# Refining a nanobody against a bacterial GIY-YIG nuclease family protein

The target is a GIY-YIG nuclease family protein from bacteria, possibly a single domain of it.

Target sequence: MTTLEKRFEQDMISIYTTAKKECGYNANRFLQMIGAKGGLATAKQLIGKPGGTDGFTTLWEHGRLDLSVEAYVLKPEYAELFTEDEKKMCRDRLLQFGYEIN

Starting nanobody (both chains are numbered sequentially): QVQLQESGGGLVQAGGSLRLSCAASGSIFDLYISGWYRQAPGKQRELLASIFREDRTYYADSVKDRFTISRDNAKNTVYLQINSLKPEDTAVYYCNSASRLGGGRQKPYWGQGTQVTVSS

A model of the two together, with the target as the first chain:
């Protein structure tokens, strides 16, 4: 696992912890998948699901789309980890809610 | 500081139509998006349509030919016209609006919901 992939995985664990602490959202399946296959593979699987991650709507209800997997996929530092199609799926989902991608 | 009140739900026969209203009051000037959602029992809340402050709209594919979102700025009211109703449209319908807080965060506001029940 590369240094960049390890950093991305640390971010995936961090958004789990922050969502639990600040929103009361306990994404246990998300954490289990990270443990089984790592953060990068987990993110690729979840963003590819129709309708996105199960937690996306919950994060929207708390005003915390900044904690979404989709938002992290689009961070410039992680651009080489994802295909253009994967990034497009994340952009399109976030834009439906008017999320500013800066 | 923003209150949203839905109205216009009820019992309707399949093929019928309803017009849902969402009246907004309070500190409404910073709202950048308003939308309509629905939630059937045991399901996640589903986005149906959105209208942005600049009048851009979005529709979910499942409803885009039957539902129309609009806004009356004089009344601070967002509408959802729902036509050709089917039993699977039975749900609680919610309006939502949001302002931006910066840093990728939003302040969402939700109405209490209005029941739409479609009988065959």
């Amino acid at each position: 696992m590369t240094t960049l992939e390890k950093r991305f995985e640390q971010d995936m664990i961090s958004i789990y912890t922050t969502a639990k602490k600040e929103c009361g959202y306990n994404a246990n399946r998300f954490l289990q998948m990270i443990g089984a296959k790592g953060g990068l593979a987990t993110a690729k699987q979840l963003i590819g699901k129709p309708g996105g991650t199960d937690g996306f709507t919950t994060l929207w209800e708390h005003g915390r789309l900044d904690l979404s997997v989709e938002a992290y996929v689009l961070k410039p530092e992680y651009a080489e980890l994802f295909t253009e199609d994967e990034k497009k799926m994340c952009r399109d989902r976030l834009l439906q809610f008017g999320y500013e991608i800066n | 500081q923003v209150q949203l009140q839905e109205s216009g739900g009820g019992l309707v026969q399949a093929g019928g139509s309803l017009r849902l209203s969402c009246a907004a009051s309070g500190s409404i000037f910073d709202l950048y998006i308003s939308g309509w959602y629905r939630q059937a029992p045991g399901k996640q809340r589903e986005l149906l349509a959105s209208i942005f402050r600049e009048d851009r709209t979005y529709y979910a594919d499942s409803v885009k030919d039957r539902f129309t979102i609009s806004r009356d700025n004089a009344k601070n009211t967002v509408y959802l016209q729902i036509n050709s109703l089917k039993p699977e449209d039975t749900a609680v319908y919610y309006c939502n609006s949001a302002s931006r807080l910066g840093g990728g965060r939003q302040k969402p506001y939700w109405g209490q919901g209005t029941q739409v029940t479609v009988s065959s």

All structures and binding outcomes here are computed predictions, and none has been tested by experiment.

## 1. Candidate F52Y

Computed for F52Y: much weaker binding to the target. In the template, which is the best design so far, F52 of CDR2 rests against the target's loop residue G98. Glycine has no side chain, so a flat ring can lie close to its backbone.

Tyrosine adds only a hydroxyl, yet the candidate cannot be placed reliably on the target. The polar tip may be awkward to accommodate, but there are no dependable contacts to show it. The template keeps F52.

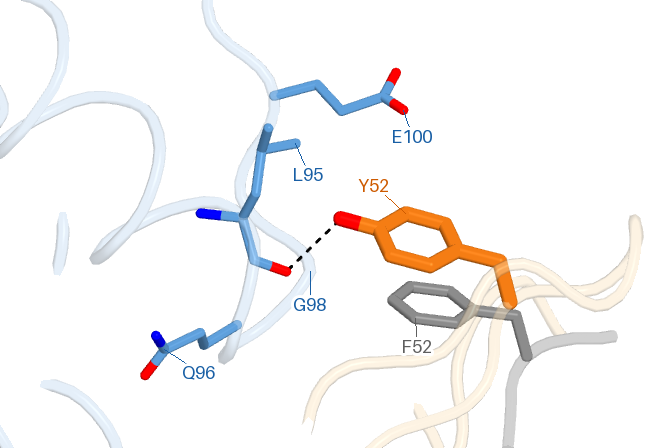
F52Y near target residues L95, Q96, G98 and E100, with the old side chain gray, the new one orange and the target's residues blue. Here and below, any dashes link polar atoms that lie close in one sampled model; the description keeps to bonds found in a majority of the models.

## 2. Candidate Y32N/P108V

After Y32N/P108V, the binder is predicted to bind far more loosely. Y32 in CDR1 donates a hydrogen bond to the backbone of target F97 and leans on target G98. The shorter asparagine loses the bond and only grazes G98. In CDR3, P108 lies against target G63, whereas valine meets target W60.

Other CDR3 contacts change too. Binder Q106 gains a hydrogen bond to the target's F97 backbone but stops packing against G63. Binder R100 loses its bond to the target's G98 backbone, and binder R105 its salt bridge to target D66. The losses plausibly outweigh the gain, though they cannot be pinned on either substitution. Neither is kept.

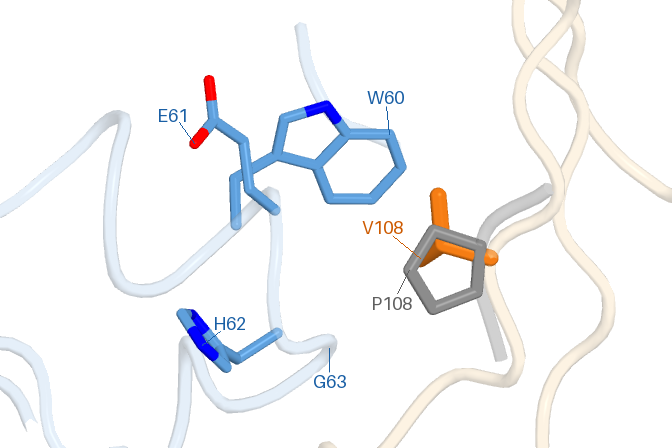
P108V beside target residues W60, E61, H62 and G63.

## 3. Candidate P108L

As far as binding the target goes, P108L is predicted to be strongly detrimental. The template's proline touches target G63 and also restricts the backbone near the end of CDR3. Leucine is larger and allows more movement.

No trustworthy complex emerges, so the contacts offer no explanation. The result applies to leucine in this particular sequence, and P108 stays in the template.

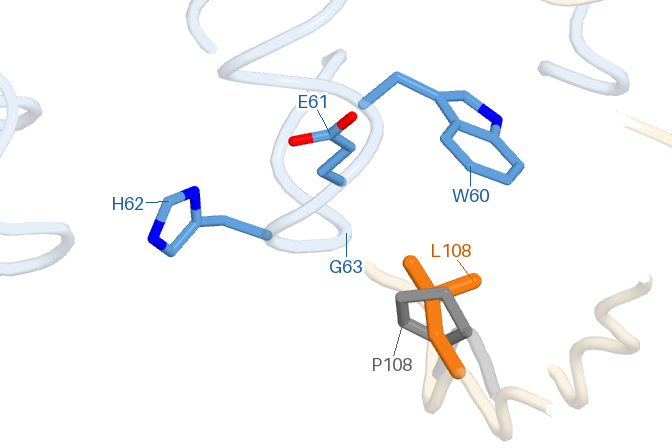
P108L beside target residues W60, E61, H62 and G63.

## 4. Candidate R105E

Computed for R105E: much weaker binding to the target. R105 in CDR3 forms a salt bridge with target D66 and lies along target R64, despite sharing its positive charge.

Glutamate might seem a good partner for R64, but it would also replace attraction to D66 with repulsion. The candidate finds no convincing binding position, which suggests that pairing with D66 matters more than relieving the like charges. R105 is retained.

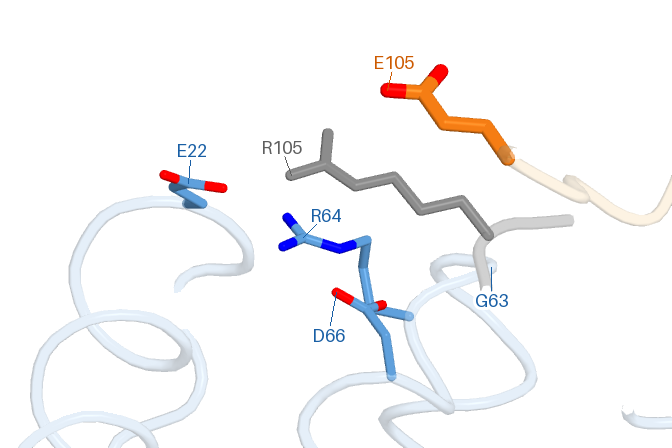
R105E laid onto the earlier design's pose, with target residues E22, G63, R64 and D66.

## 5. Candidate Q106F

After Q106F, the binder is expected to bind more loosely. Q106 in CDR3 sits against target W60 and G63, and its backbone hydrogen-bonds to that of G63. Phenylalanine keeps the packing and extends it to target L65, but the backbone bond is absent.

Hydrogen bonds from binder Y32 to the target's F97 backbone and from binder G104 to the target's D66 backbone also disappear. The added hydrophobic contact seems to come at the expense of polar contacts elsewhere. The template is unchanged.

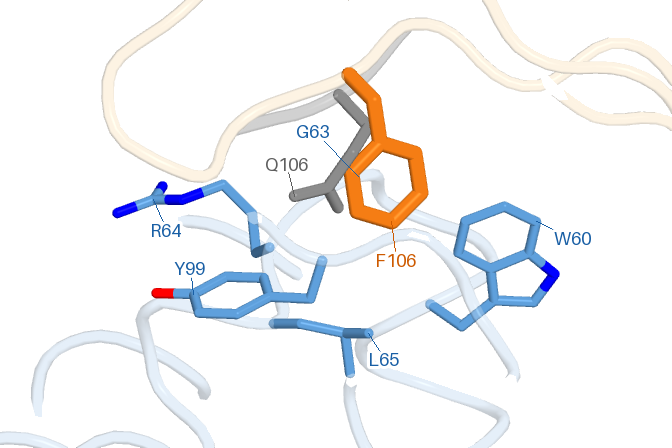
Q106F among target residues W60, G63, R64, L65 and Y99.

## 6. Candidate R100S

As far as binding the target goes, R100S is predicted to be detrimental. R100 in CDR3 hydrogen-bonds to the backbone of target G98 and lies against target E100, forming a salt bridge. Serine is short and uncharged, and only brushes E100.

Binder Y32 moves its hydrogen bond from the backbone of target F97 to that of G98, which apparently does not compensate. Arginine's reach and charge both seem to suit this acidic loop, and it stays.

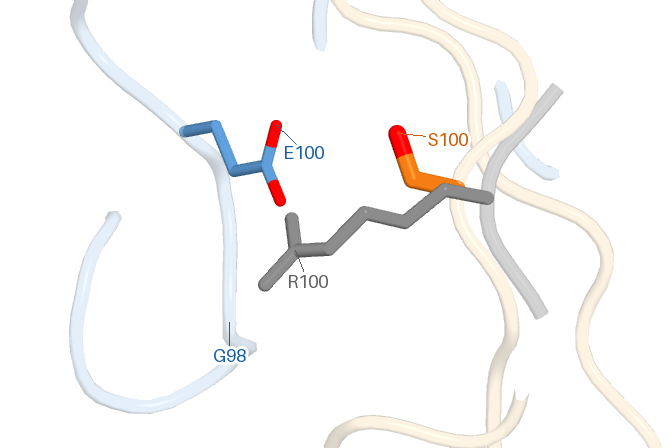
R100S near target residues G98 and E100.

## 7. Candidate F52Y/Q106F

Computed for F52Y/Q106F: weaker binding to the target. This time the tyrosine has a defined position. It trades the contact of F52 with target G98 for packing against target L95 and a hydrogen bond to its backbone. Binder F106 touches target W60, G63 and L65 and here preserves the backbone bond to G63.

Around them, binder Y32 and I33 both shift from target F97 to G98, and framework residue Y37 loses its hydrogen bond to target W60. The new contacts may be poor payment for a weaker hold on these aromatic residues. The pair fares less badly than F52Y alone, so effects do not simply add, but it is not adopted.

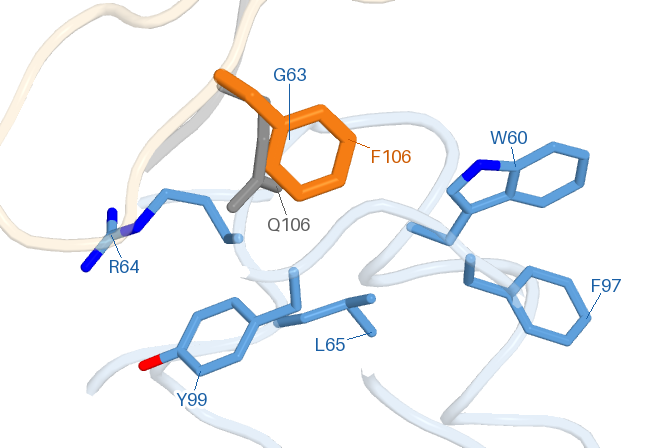
Q106F, in the F52Y/Q106F candidate, among target residues W60, G63, R64, L65, F97 and Y99.

## 8. Candidate F29S/Q106M

After F29S/Q106M, the binder is predicted to bind more loosely. Position 29 in CDR1 makes no lasting contact with the target as either residue, so any effect there is probably indirect. Methionine at 106 preserves glutamine's contacts and also reaches target L65. Binder F52 gains contact with target Q96, and binder N96 with target W60.

However, binder Y32 and G104 lose their hydrogen bonds to the backbones of target F97 and D66. The same losses accompany Q106F alone, hinting that hydrophobic residues at 106 disturb the wider fit, although F29S may contribute. Both substitutions are dropped.

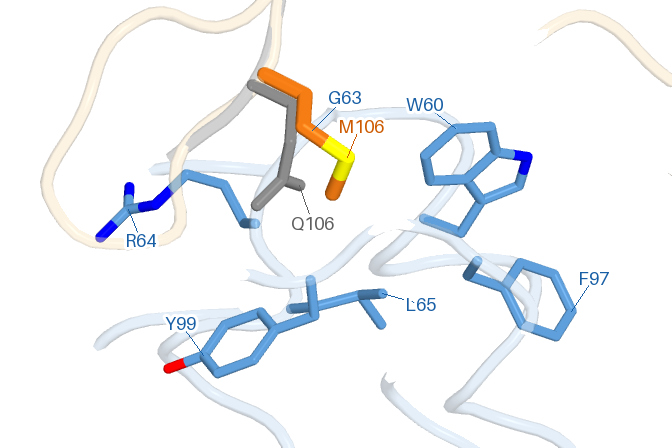
Q106M, in the F29S/Q106M candidate, among target residues W60, G63, R64, L65, F97 and Y99.

## 9. Candidate F52R/Q106M

As far as binding the target goes, F52R/Q106M is predicted to be strongly detrimental. Arginine puts a charge where the binder's ring covered target G98, while methionine replaces the glutamine beside target W60 and G63.

The binding arrangement is too uncertain to interpret. Since the previous candidate docks with M106, arginine is the more natural suspect, but neither substitution is tested alone. The template remains the starting design.

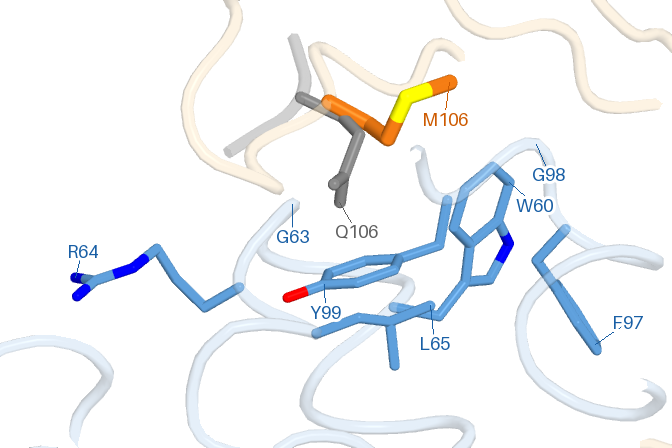
Q106M, in the F52R/Q106M candidate, among target residues W60, G63, R64, L65, F97, G98 and Y99.

## 10. Candidate Y58H

Computed for Y58H: weaker binding to the target. Y58 in CDR2 rests against target Q96, and the smaller histidine ring does the same.

The differences lie elsewhere. Binder Y32 gains a hydrogen bond to the target's G98 backbone, but binder G104 loses its backbone bond to target D66, and binder Q106 no longer packs against target G63. A smaller ring may let the nanobody settle differently, though the local contact does not explain the result. Y58 is kept.

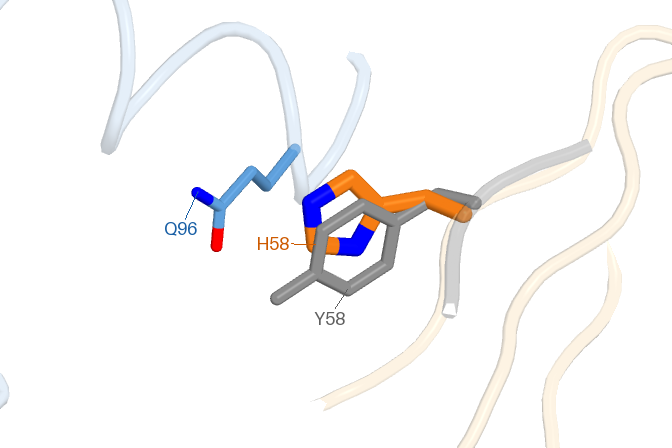
Y58H next to target residue Q96.

## 11. Candidate S50N

After S50N, the binder is expected to bind more tightly. S50 in CDR2 only just reaches target Q96. Asparagine is longer, and its amide forms a hydrogen bond with the Q96 backbone.

Q96 lies near the end of a helix, where backbone carbonyls often lack partners within the helix itself. A modest extension apparently lets the binder supply one without giving up an established contact. S50N joins the template.

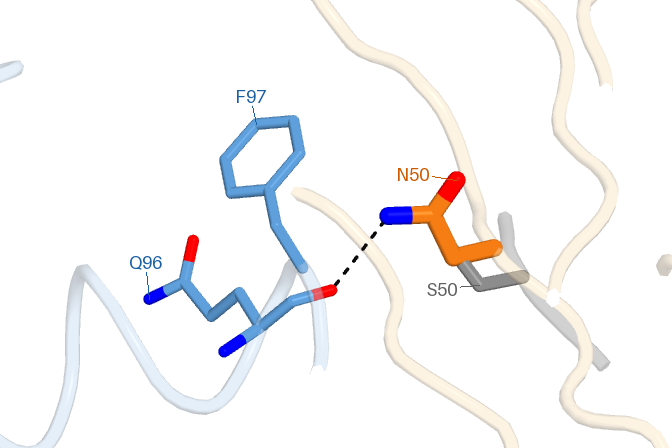
S50N next to target residues Q96 and F97.

## 12. Candidate I33V/Y58Q

As far as binding the target goes, I33V/Y58Q is predicted to be strongly detrimental. In the new template, I33 in CDR1 spans target W60 and F97, while Y58 both touches and hydrogen-bonds to target Q96. Valine, one carbon smaller, reaches only W60. Glutamine contacts Q96 and F97 but makes no hydrogen bond.

Binder Y32 and N50 lose their bonds to the target backbone, and binder A98 parts from target W60. A new contact between binder Y37 and target E61 seems small compensation. The fit around the target's aromatic residues appears to loosen, through either substitution or both. The template stays at S50N.

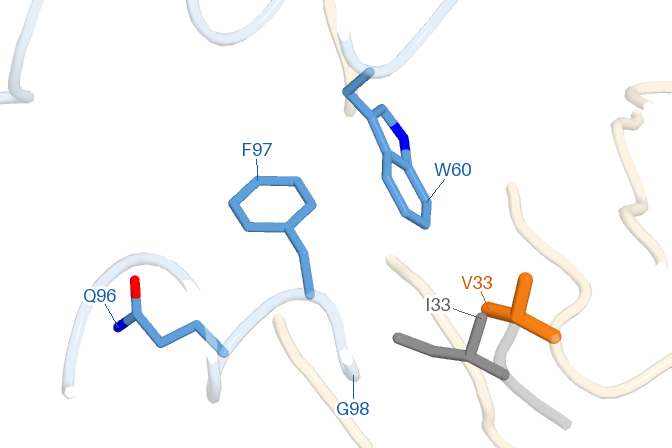
I33V, in the I33V/Y58Q candidate, near target residues W60, Q96, F97 and G98.

## 13. Candidate G104F

Computed for G104F: much weaker binding to the target. G104 in CDR3 makes a backbone-to-backbone hydrogen bond with target D66. Glycine allows a close approach and can adopt backbone angles that other residues resist.

With phenylalanine, no credible complex is obtained. Either the ring's bulk or the reduced flexibility could be responsible. G104 remains.

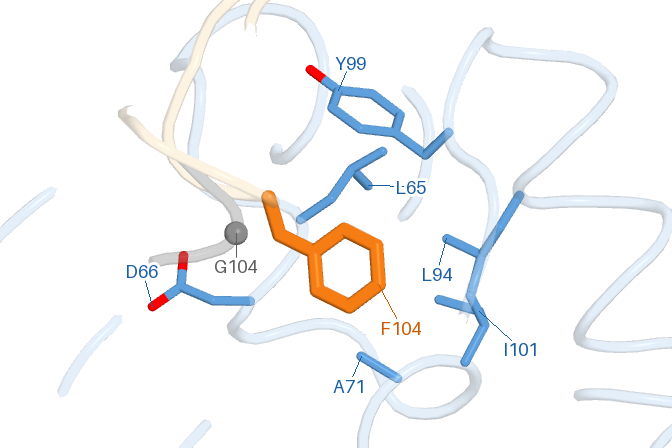
G104F among target residues L65, D66, A71, L94, Y99 and I101.

## 14. Candidate G104T

After G104T, the binder is predicted to bind far more loosely. Threonine is much smaller than phenylalanine and is polar, yet it too leaves the docking unresolved.

With such different side chains giving the same result, a reasonable inference is that the backbone bond to target D66 depends on glycine's flexibility or minimal size. The template again keeps G104.

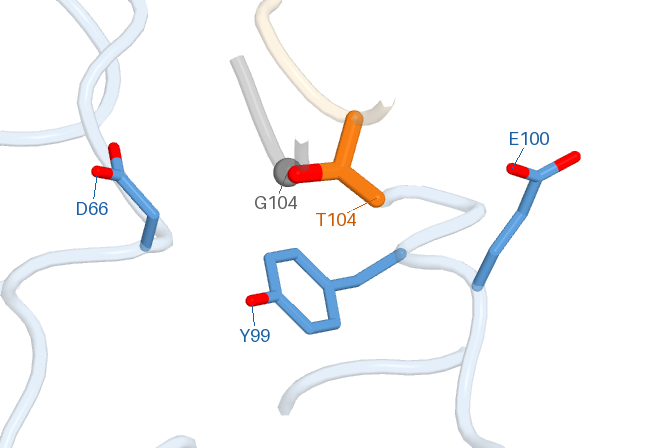
G104T laid onto the earlier design's pose, with target residues D66, Y99 and E100.

## 15. Candidate F52M/P108L

As far as binding the target goes, F52M/P108L is predicted to be beneficial. F52, which lies against target F97 and G98 in this template, becomes a flexible methionine that only skims target L95, Q96 and G98. At binder position 108, proline's contact with target G63 gives way to leucine packing against target W60 and E61. Binder Y58 loses its hydrogen bond to target Q96.

Leucine against tryptophan is a good hydrophobic match, but P108L alone was predicted to be very damaging in the starting design. Here it comes with N50 and M52, which may let the nanobody sit in a way that accommodates it. Neither new substitution can take the credit alone, and both enter the template.

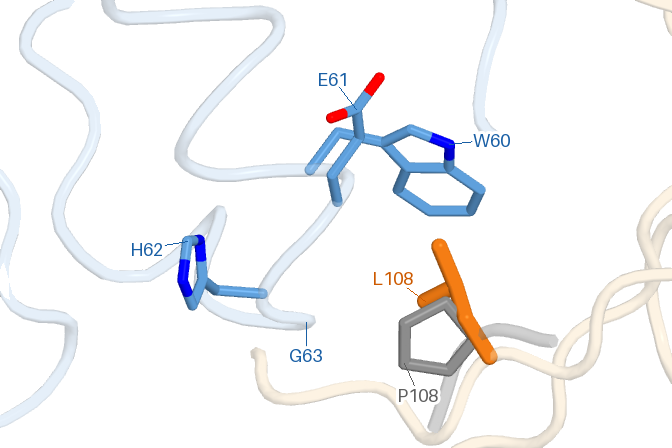
P108L, in the F52M/P108L candidate, beside target residues W60, E61, H62 and G63.

## 16. Candidate Y32I/G103E

Computed for Y32I/G103E: much weaker binding to the target. Isoleucine at binder position 32 still touches target G98, but has no hydroxyl to bond with the F97 backbone. Position 103 in CDR3 makes only marginal contact with target D66, as either glycine or glutamate. Binder R100 also stops packing against target E100.

The missing hydrogen bond, seen with asparagine at 32 as well, is a plausible cause. Placing a negative charge near D66 or restricting the loop could also contribute. Neither substitution is carried forward.

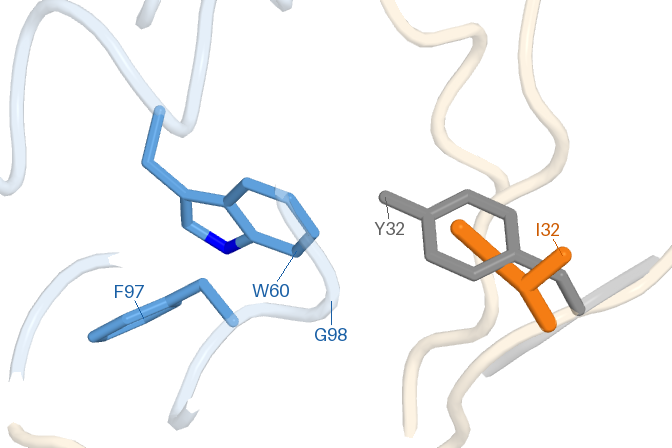
Y32I, in the Y32I/G103E candidate, near target residues W60, F97 and G98.

## What this target wants from a binder

The best design carries S50N/F52M/P108L. It has a confidently modelled interface and is predicted to bind far better than the starting nanobody.

Final sequence: QVQLQESGGGLVQAGGSLRLSCAASGSIFDLYISGWYRQAPGKQRELLANIMREDRTYYADSVKDRFTISRDNAKNTVYLQINSLKPEDTAVYYCNSASRLGGGRQKLYWGQGTQVTVSS

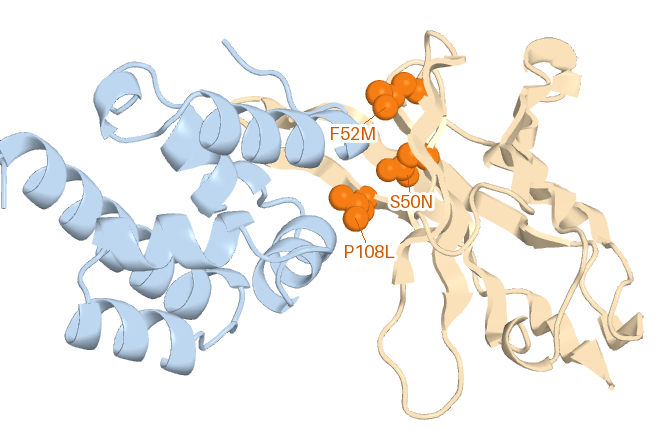
The final complex, with the target pale blue, the binder pale orange and the side chains that differ from the start as orange spheres.

The predictions favor hydrophobic cover for the target's W60 and F97. Binder A98 and L108 meet W60, binder I33 and L47 meet F97, and binder Y37 adds a hydrogen bond to W60. Leucine at 108 is favored only in the company of N50 and M52.

They also favor side chains that can hydrogen-bond to the target's backbone from Q96 to G98: the binder's asparagine at 50, tyrosine at 32 and arginine at 100. Beside these, tyrosine at binder position 58 is preferred against target Q96.

In CDR3, the favored residues are arginines at 100 and 105, which pair with target E100 and D66, along with glycine at 104 and glutamine at 106, whose backbones bond to target D66 and G63.

The predictions argue against reversing the charge at binder position 105, shortening R100 or adding a side chain at 104. Candidates with tyrosine or arginine at 52, a hydrophobic residue at 106 or a replacement for Y32 also fare worse, though several carry a second substitution. Throughout, extra contact tends to be a poor trade when existing hydrogen bonds to the target's backbone are lost.